Shaping a nanobody against a Nif11 domain-containing protein

Target, a Nif11 domain-containing protein from Cyanophyceae: MSSQVAQFHQQVLQDRTLVEQLRTAGNFQGFVHLTVKLGKEHGYNFTQREVETYVRRNMLTLIRQFS

Starting nanobody (VHH): EVQLVESGGGLVQPGGSLRLSCAASGFTFSSYDMSWVRQAPGKGLEWVSYILSYDGFANYADSVKGRFTISRDNSKNTLYLQMNSLRAEDTASYYCAREYFLGVANRVWGQGTLVTVSS

Predicted starting complex, target first:
Amino acid sequence: MSSQVAQFHQQVLQDRTLVEQLRTAGNFQGFVHLTVKLGKEHGYNFTQREVETYVRRNMLTLIRQFS
Amino acid sequence: EVQLVESGGGLVQPGGSLRLSCAASGFTFSSYDMSWVRQAPGKGLEWVSYILSYDGFANYADSVKGRFTISRDNSKNTLYLQMNSLRAEDTASYYCAREYFLGVANRVWGQGTLVTVSS
Repeated sequence: MSSQVAQFHQQVLQDRTLVEQLRTAGNFQGFVHLTVKLGKEHGYNFTQREVETYVRRNMLTLIRQFS
Repeated sequence: EVQLVESGGGLVQPGGSLRLSCAASGFTFSSYDMSWVRQAPGKGLEWVSYILSYDGFANYADSVKGRFTISRDNSKNTLYLQMNSLRAEDTASYYCAREYFLGVANRVWGQGTLVTVSS
């Protein structure tokens, strides 16, 4: 079973509005904060630490997907 | 004016090493994530490595992991890429970039430095 962060990541890729919102984050900490906020708004329950871990493990994949 | 100037490229034999530098000016270097991106002749862009401004955490493409090391020296406003065990497929123009974490807007590119790996 995928983590909630990984599930939200897949939802983000299918939703242009979410992609564009996340592109405005400006830095790592801003992105983490915004991801937690948007995740909660979309029914997820994951923490800042969980997002940080996920992003660090997937940085280059995320860059390619959001480019 | 924001500027990124790469240097250190050249011709090197397979198995050799090079150290690329990227001199940054016109912005608060320590506040920005940085990356190295390469473009092989006739190919698209490949993100090779990314380094966070927050704590210096670095990530690498699988194709270079274990061979390349990104680093930064905030006191010198300089980004580095140490390239060891070079292979023919590493031949490319190498660019440093100032990143706006995952955003395409505000990304700033250097002019690039050519690395040719050939026997």

The site is largely helical and hydrophobic, including the target's Phe28, Phe31, Met59, Leu60, Ile63 and Phe66, with Arg23, Arg56 and the loop residues Gly26, Asn27 and Ser67 alongside. The nanobody meets it with CDR2, CDR3 and framework Trp47. Numbering is sequential along each chain, not by an antibody scheme.

Every structure and every effect on binding described here comes from computation, not experiment. Each round makes substitutions in the parent sequence, the best nanobody so far, and is compared with it.

Q: What happens with N59K in CDR2 and G103Q in CDR3?

A: Predicted affinity decreases sharply. In the parent, the binder's Asn59 rests against target Met59 and Leu60, while its Gly103 only grazes target Arg23. The variant has no reliable modelled pose. A positive lysine may suit that hydrophobic patch poorly, or the loop may need glycine's flexibility.

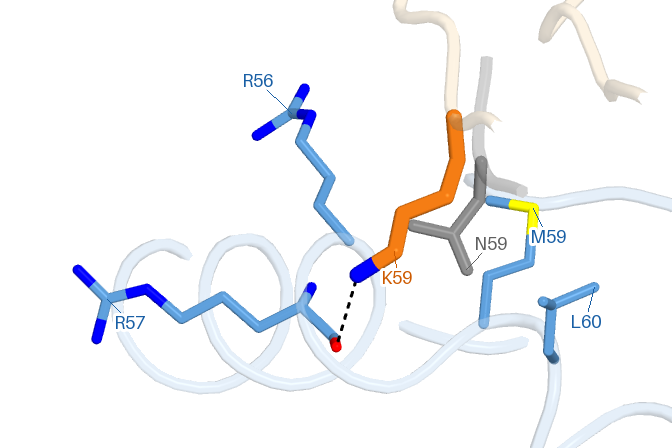
N59K near target Arg56, Arg57, Met59 and Leu60, with the old side chain gray, the new one orange and target residues blue. Here and below, any dashes link polar atoms that lie close in one sampled model; some don't hold up in repeat predictions, and the text doesn't count them.

Q: How do V104P and N106G, both in CDR3, fare?

A: The pair is predicted to bind better and enters the parent sequence. Pro104 keeps valine's contact with target Ser67 and adds Arg23, while position 106 has no steady contact before or after. The binder's Glu99 reaches target Ile63, though its Phe57 leaves target Met59. Proline restricts a backbone and glycine frees it, so together they may reshape the loop favorably.

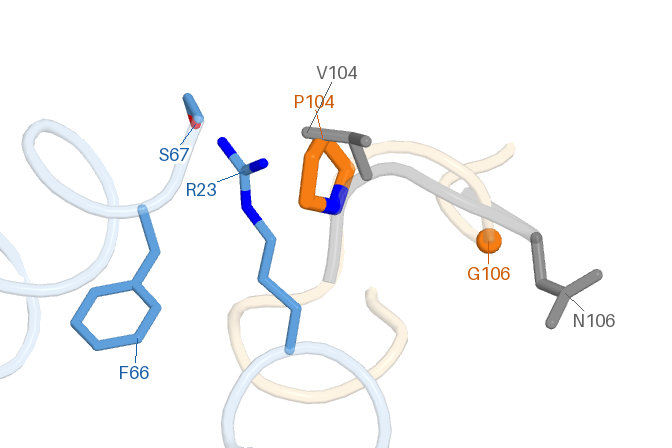
V104P and N106G with target Arg23, Phe66 and Ser67.

Q: What about N59T alone, in CDR2?

A: Predicted affinity increases, and Thr59 is carried forward. In the current parent, asparagine hydrogen-bonds to the backbone of target Arg56. Threonine gives that up but stays against target Met59 and Leu60, and the binder's Pro104 gains target Phe66. Its compact, methyl-bearing side chain plausibly suits these nonpolar neighbors better than an amide.

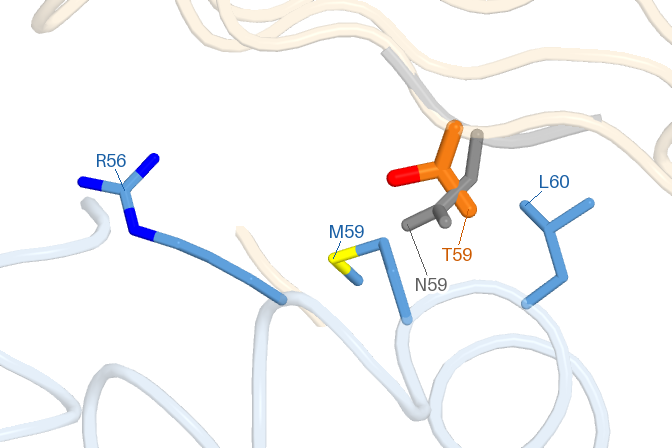
N59T with target Arg56, Met59 and Leu60.

Q: What follows from Y100F and L102N in CDR3?

A: The variant ranks far worse. Without tyrosine's hydroxyl, position 100 loses target Thr24, including a hydrogen bond to its backbone, and keeps Gly26. Leu102 touches target Phe31, Met59, Leu62, Ile63 and Phe66, whereas asparagine retains only the phenylalanines. The binder's Phe101 gains target Ile63, but an amide in such oily surroundings may be costly.

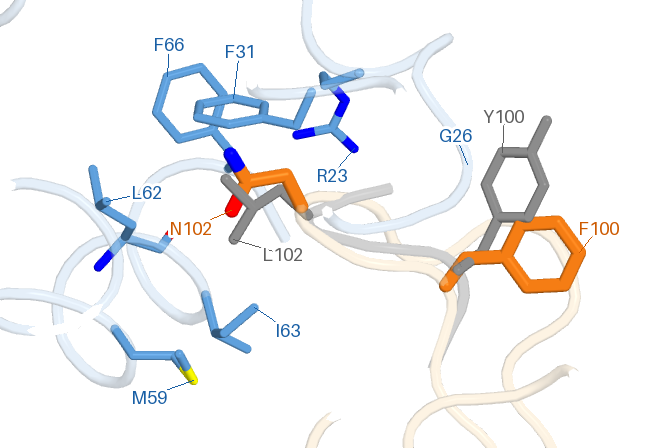
L102N and Y100F with target Arg23, Gly26, Phe31, Met59, Leu62, Ile63 and Phe66.

Q: How does CDR2 respond to Y50L with F57Y?

A: The pair is predicted to be very damaging. The parent's Tyr50 lies against target Met59 and Ile63, and its Phe57 against target Arg56. The variant cannot be placed with confidence, so it is unclear whether the lost ring at 50 or the added hydroxyl at 57 matters more.

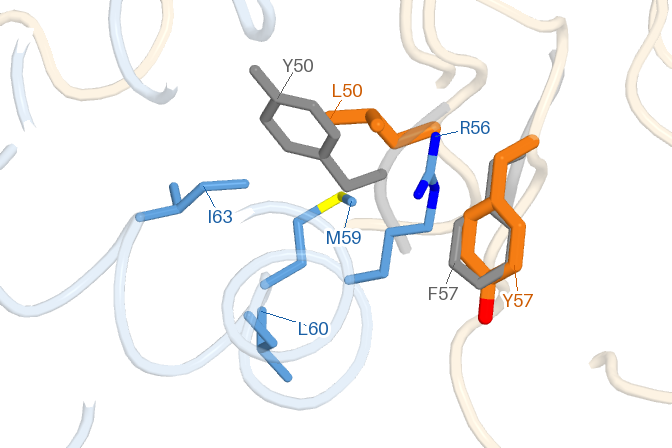
Y50L and F57Y with target Arg56, Met59, Leu60 and Ile63.

Q: And Y54R with F57S, in the same loop?

A: This comes out far behind in the prediction, with no dependable pose. The parent's Tyr54 covers target Phe28 and Gln29, and its Phe57 leans on target Arg56. Both rings disappear at once, probably removing useful packing surface, and the new positive charge may be unwelcome near the target's arginine.

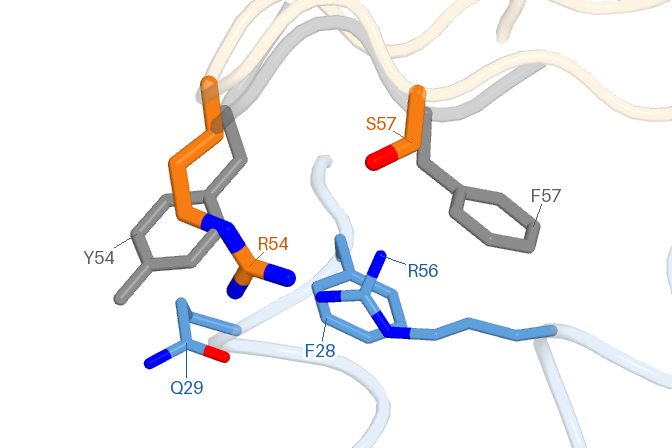
Y54R and F57S, laid onto the parent's pose, with target Phe28, Gln29 and Arg56.

Q: What do Y100I and L102A do in CDR3?

A: They are predicted to be advantageous, and both join the parent sequence. Ile100 loses target Thr24 and its hydrogen bond, keeping Gly26, and Ala102 retains only target Phe31 and Phe66. Elsewhere, binder Phe101 gains target Ile63, Tyr50 gains target Leu60, and Phe57 regains target Met59. Smaller side chains may let their neighbors settle closer. Y100F with L102N gives similar contacts, however, so staying nonpolar at 102 may also matter.

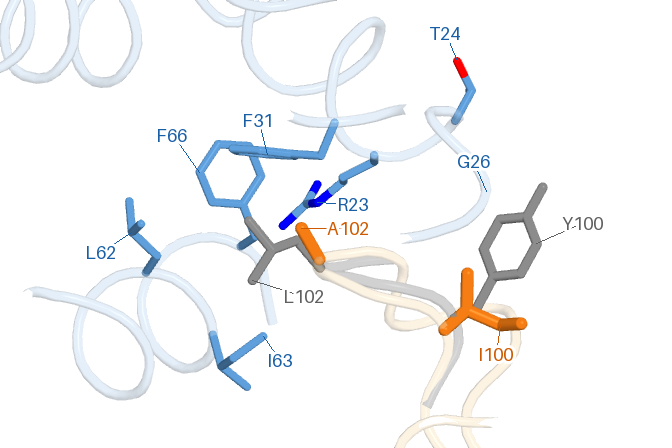
L102A and Y100I with target Arg23, Thr24, Gly26, Phe31, Leu62, Ile63 and Phe66.

Q: What comes of Y50W and Y54H in CDR2?

A: Predicted affinity decreases greatly. His54 keeps tyrosine's contacts with target Phe28 and Gln29, but Trp50 loses target Met59 and Leu60, retaining Ile63. CDR3 gains backbone hydrogen bonds to target Ala25, Gly26 and Asn27, while losing contact with target Arg23 and Phe66. The larger ring may unseat the binder, though histidine could share the blame.

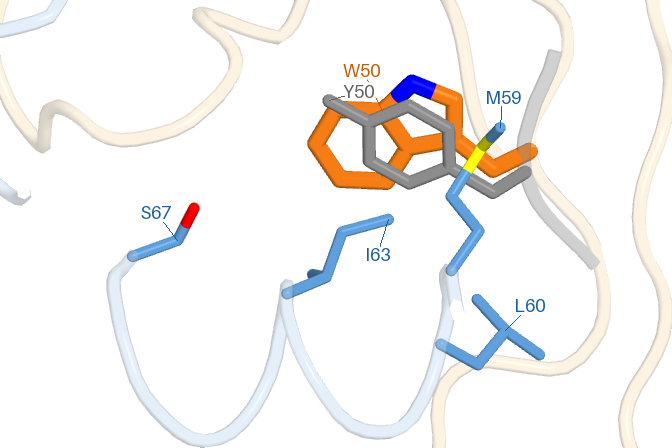
Y50W with target Met59, Leu60, Ile63 and Ser67.

Q: Where do I100Y and A102Q take CDR3?

A: The variant is predicted to bind much worse. Tyr100 restores the hydrogen bond to target Thr24, and Gln102 adds target Leu62 and Ile63, hydrogen-bonding to the latter's backbone. Meanwhile, binder Phe101 loses target Ile63 and Pro104 loses target Phe66. The new bonds may not repay the cost of burying an amide among hydrophobic residues.

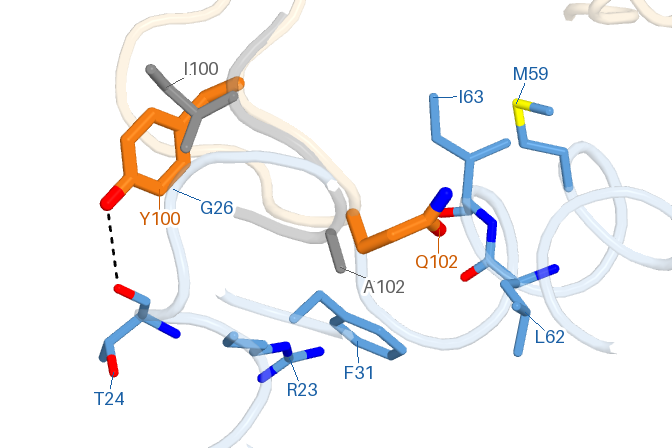
A102Q and I100Y with target Arg23, Thr24, Gly26, Phe31, Met59, Leu62 and Ile63.

Q: How does Y54M in CDR2 combine with A102L in CDR3?

A: The combination ranks worse. Met54 preserves the contacts with target Phe28 and Gln29, and Leu102 reaches beyond alanine to target Leu62 and Ile63. Binder Phe101 loses target Ile63, however, and Tyr50 loses target Leu60. Leucine may compete with its neighbor for space, although losing the ring at 54 could also contribute.

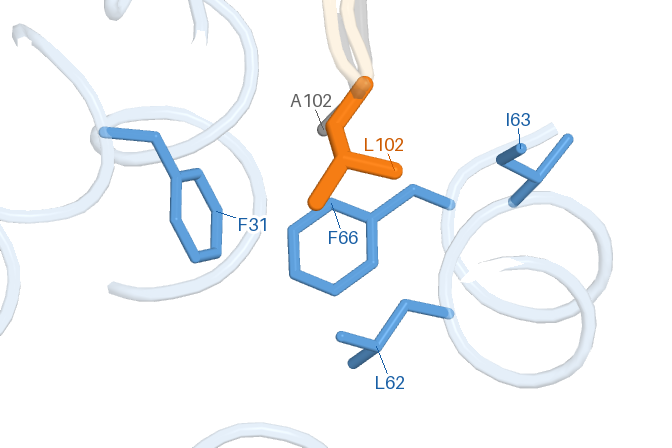
A102L with target Phe31, Leu62, Ile63 and Phe66.

Q: What is the effect of L52H and Y54Q in CDR2?

A: Predicted affinity decreases steeply, and the modelled pose is uncertain. The parent's Leu52 bridges target Phe28 and Met59, while its Tyr54 also touches Phe28. Making both more polar probably deprives that target ring of hydrophobic cover.

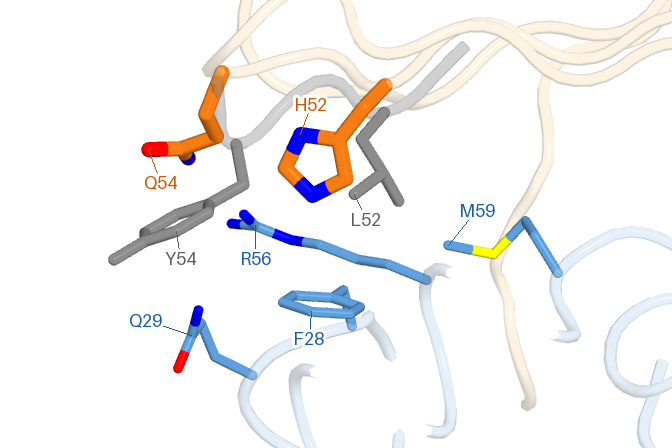
L52H and Y54Q with target Phe28, Gln29, Arg56 and Met59.

Q: Next, what about Y54H with T59D in CDR2?

A: They come out far behind in the prediction. The pose shifts, and His54 trades target Phe28 and Gln29 for a hydrogen bond to target Arg56. Asp59 makes no steady contact, where threonine meets target Met59 and Leu60. Binder Leu52 and Phe57 also lose target Met59. A carboxylate seems ill suited to this patch, though its effect is not isolated.

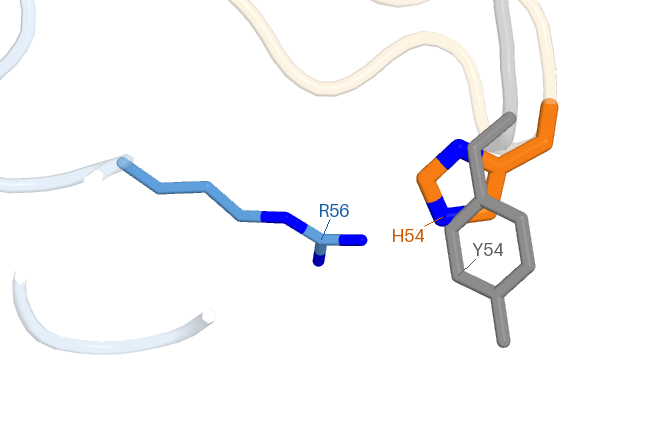
Y54H with target Arg56, with the parent binder laid onto the variant's pose.

Q: What if CDR2 takes T59N alone?

A: It ranks far worse. Asparagine recovers its hydrogen bond to the backbone of target Arg56 and keeps target Met59, but loses Leu60. The binder's Pro104 also loses target Phe66 and Ser67. This agrees with the earlier N59T result, suggesting that close packing here is worth more than the hydrogen bond.

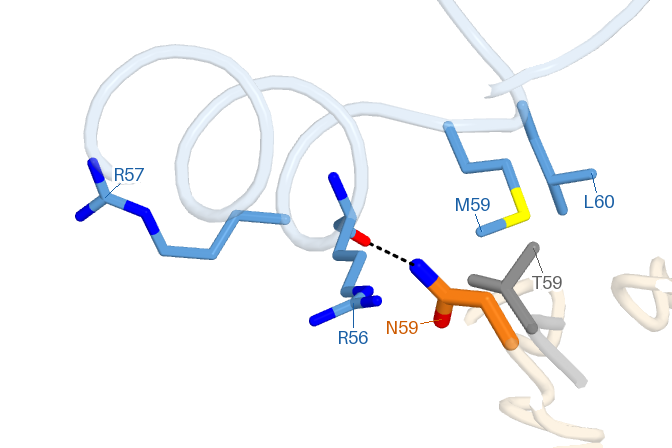
T59N with target Arg56, Arg57, Met59 and Leu60.

Q: How do Y50F in CDR2 and A102L in CDR3 compare with the parent?

A: They are predicted to bind worse. Phe50 keeps target Met59 and Ile63 but lacks tyrosine's contact with Leu60. Leu102 again adds target Leu62 and Ile63, and binder Phe101 again loses Ile63. The repetition points toward crowding by leucine, but the missing hydroxyl at 50 may count too.

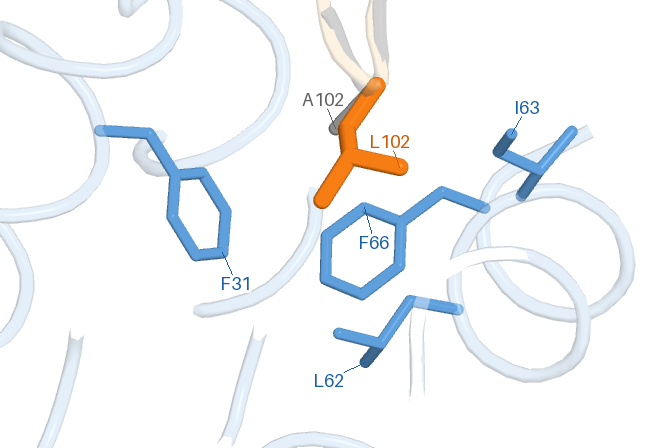
A102L with target Phe31, Leu62, Ile63 and Phe66.

Q: What does Y50N do by itself in CDR2?

A: It is predicted to be highly damaging. Asn50 still touches target Met59 and Ile63 but loses Leu60. Binder Phe101 exchanges target Val55 and Met59 for Leu62, Ile100 leaves target Gly26, and Asp33 gains a hydrogen bond to the backbone of target Phe28. Tyrosine's size and shape apparently help position CDR3 as well as covering the helix.

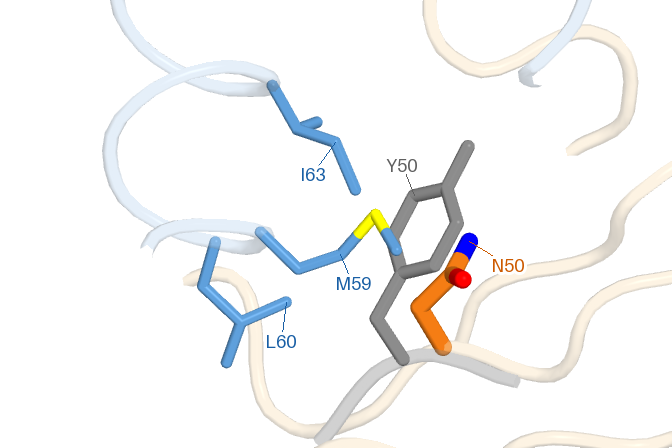
Y50N with target Met59, Leu60 and Ile63.

Q: How is D55S in CDR2 received?

A: Predicted affinity decreases a great deal. The binder's Asp55 forms a salt bridge with target Arg56, whereas the short, neutral serine hardly reaches it. Binder Trp47 gains target Leu60 and Pro104 loses target Ser67, but the lost charge pairing is the likeliest cause.

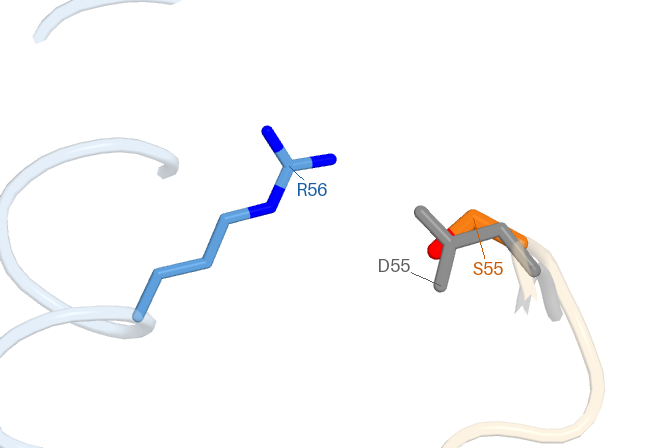
D55S with target Arg56.

Q: What results from Y54P and T59V in CDR2?

A: The pair ranks much worse. Pro54 loses target Phe28 and only brushes Gln29, while Val59 keeps target Met59 but loses Leu60. Binder Trp47, Tyr50 and Pro104 each give up a hydrophobic contact, and new hydrogen bonds to target Gly26 and Asn27 do not compensate. Proline may distort CDR2, so this says little about valine alone.

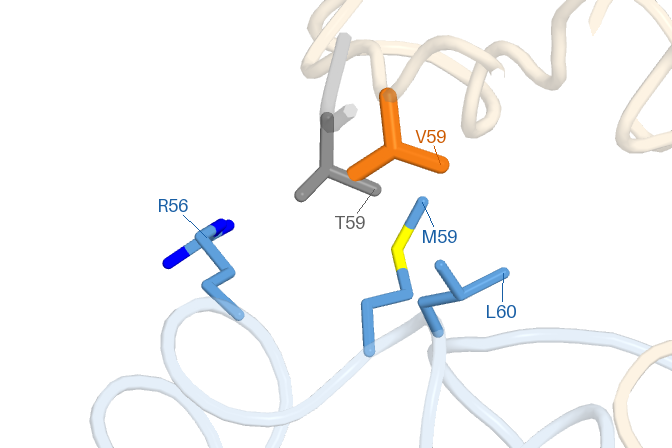
T59V with target Arg56, Met59 and Leu60.

Q: What happens with D55Y in CDR2?

A: The variant is predicted to bind far worse, and no trustworthy pose emerges. Tyrosine, like serine, cannot reproduce aspartate's salt bridge with target Arg56. Similar outcomes for a small and a large neutral residue suggest that the negative charge is what counts.

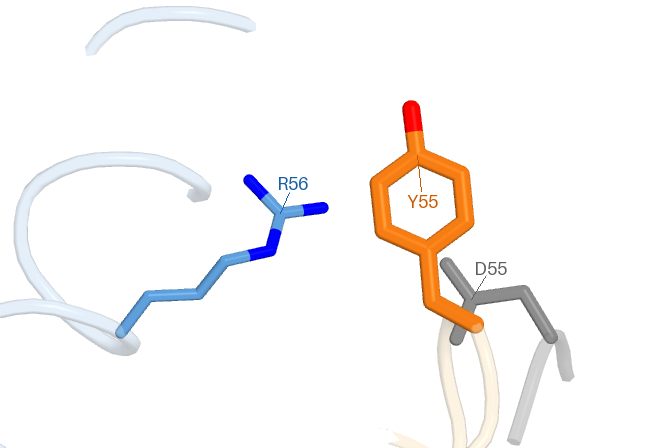
D55Y with target Arg56.

The best design overall carries N59T, Y100I, L102A, V104P and N106G. It ranks far better than the start, and its predicted interface is confident.

Final nanobody: EVQLVESGGGLVQPGGSLRLSCAASGFTFSSYDMSWVRQAPGKGLEWVSYILSYDGFATYADSVKGRFTISRDNSKNTLYLQMNSLRAEDTASYYCAREIFAGPAGRVWGQGTLVTVSS

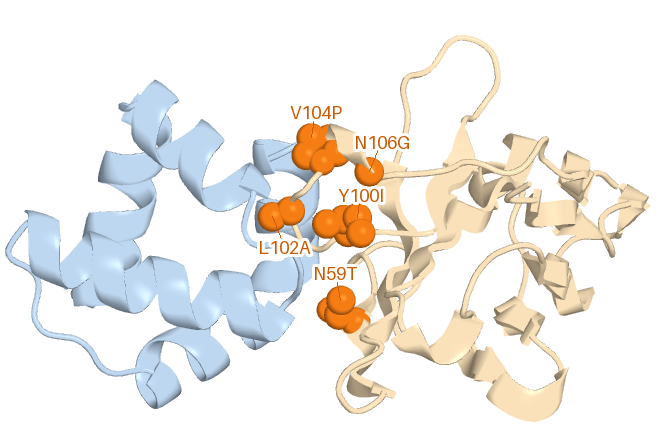
The final complex, with the target pale blue, the binder pale orange and side chains that differ from the start as orange spheres.

The predictions favor hydrophobic cover for this target, with one well-placed negative charge. The clearest evidence, from single substitutions, supports binder Asp55 opposite target Arg56, Tyr50 across target Met59, Leu60 and Ile63, and a compact Thr59 against target Met59 and Leu60. Binder Leu52 and Tyr54 cover target Phe28, and Phe57 meets target Arg56 and Met59. The case for keeping these nonpolar or aromatic rests on paired substitutions.

In CDR3, the favored arrangement sets a large aromatic, Phe101, against target Asn27, Phe28, Phe31, Val55, Met59 and Ile63, between nonpolar Ile100 and small Ala102. Pro104, introduced with Gly106, meets target Arg23, Phe66 and Ser67. These CDR3 gains belong to pairs, and Phe101 itself is never varied. Nor are binder Trp47, which touches target Ile63, and Arg107, which hydrogen-bonds to target Ser67.

The predictions argue against neutralizing binder position 55, replacing Tyr50, or putting an amide or charge at 59. More tentatively, they disfavor bulk or polarity at 102. Above all, they discourage trading hydrophobic fit for extra hydrogen bonds.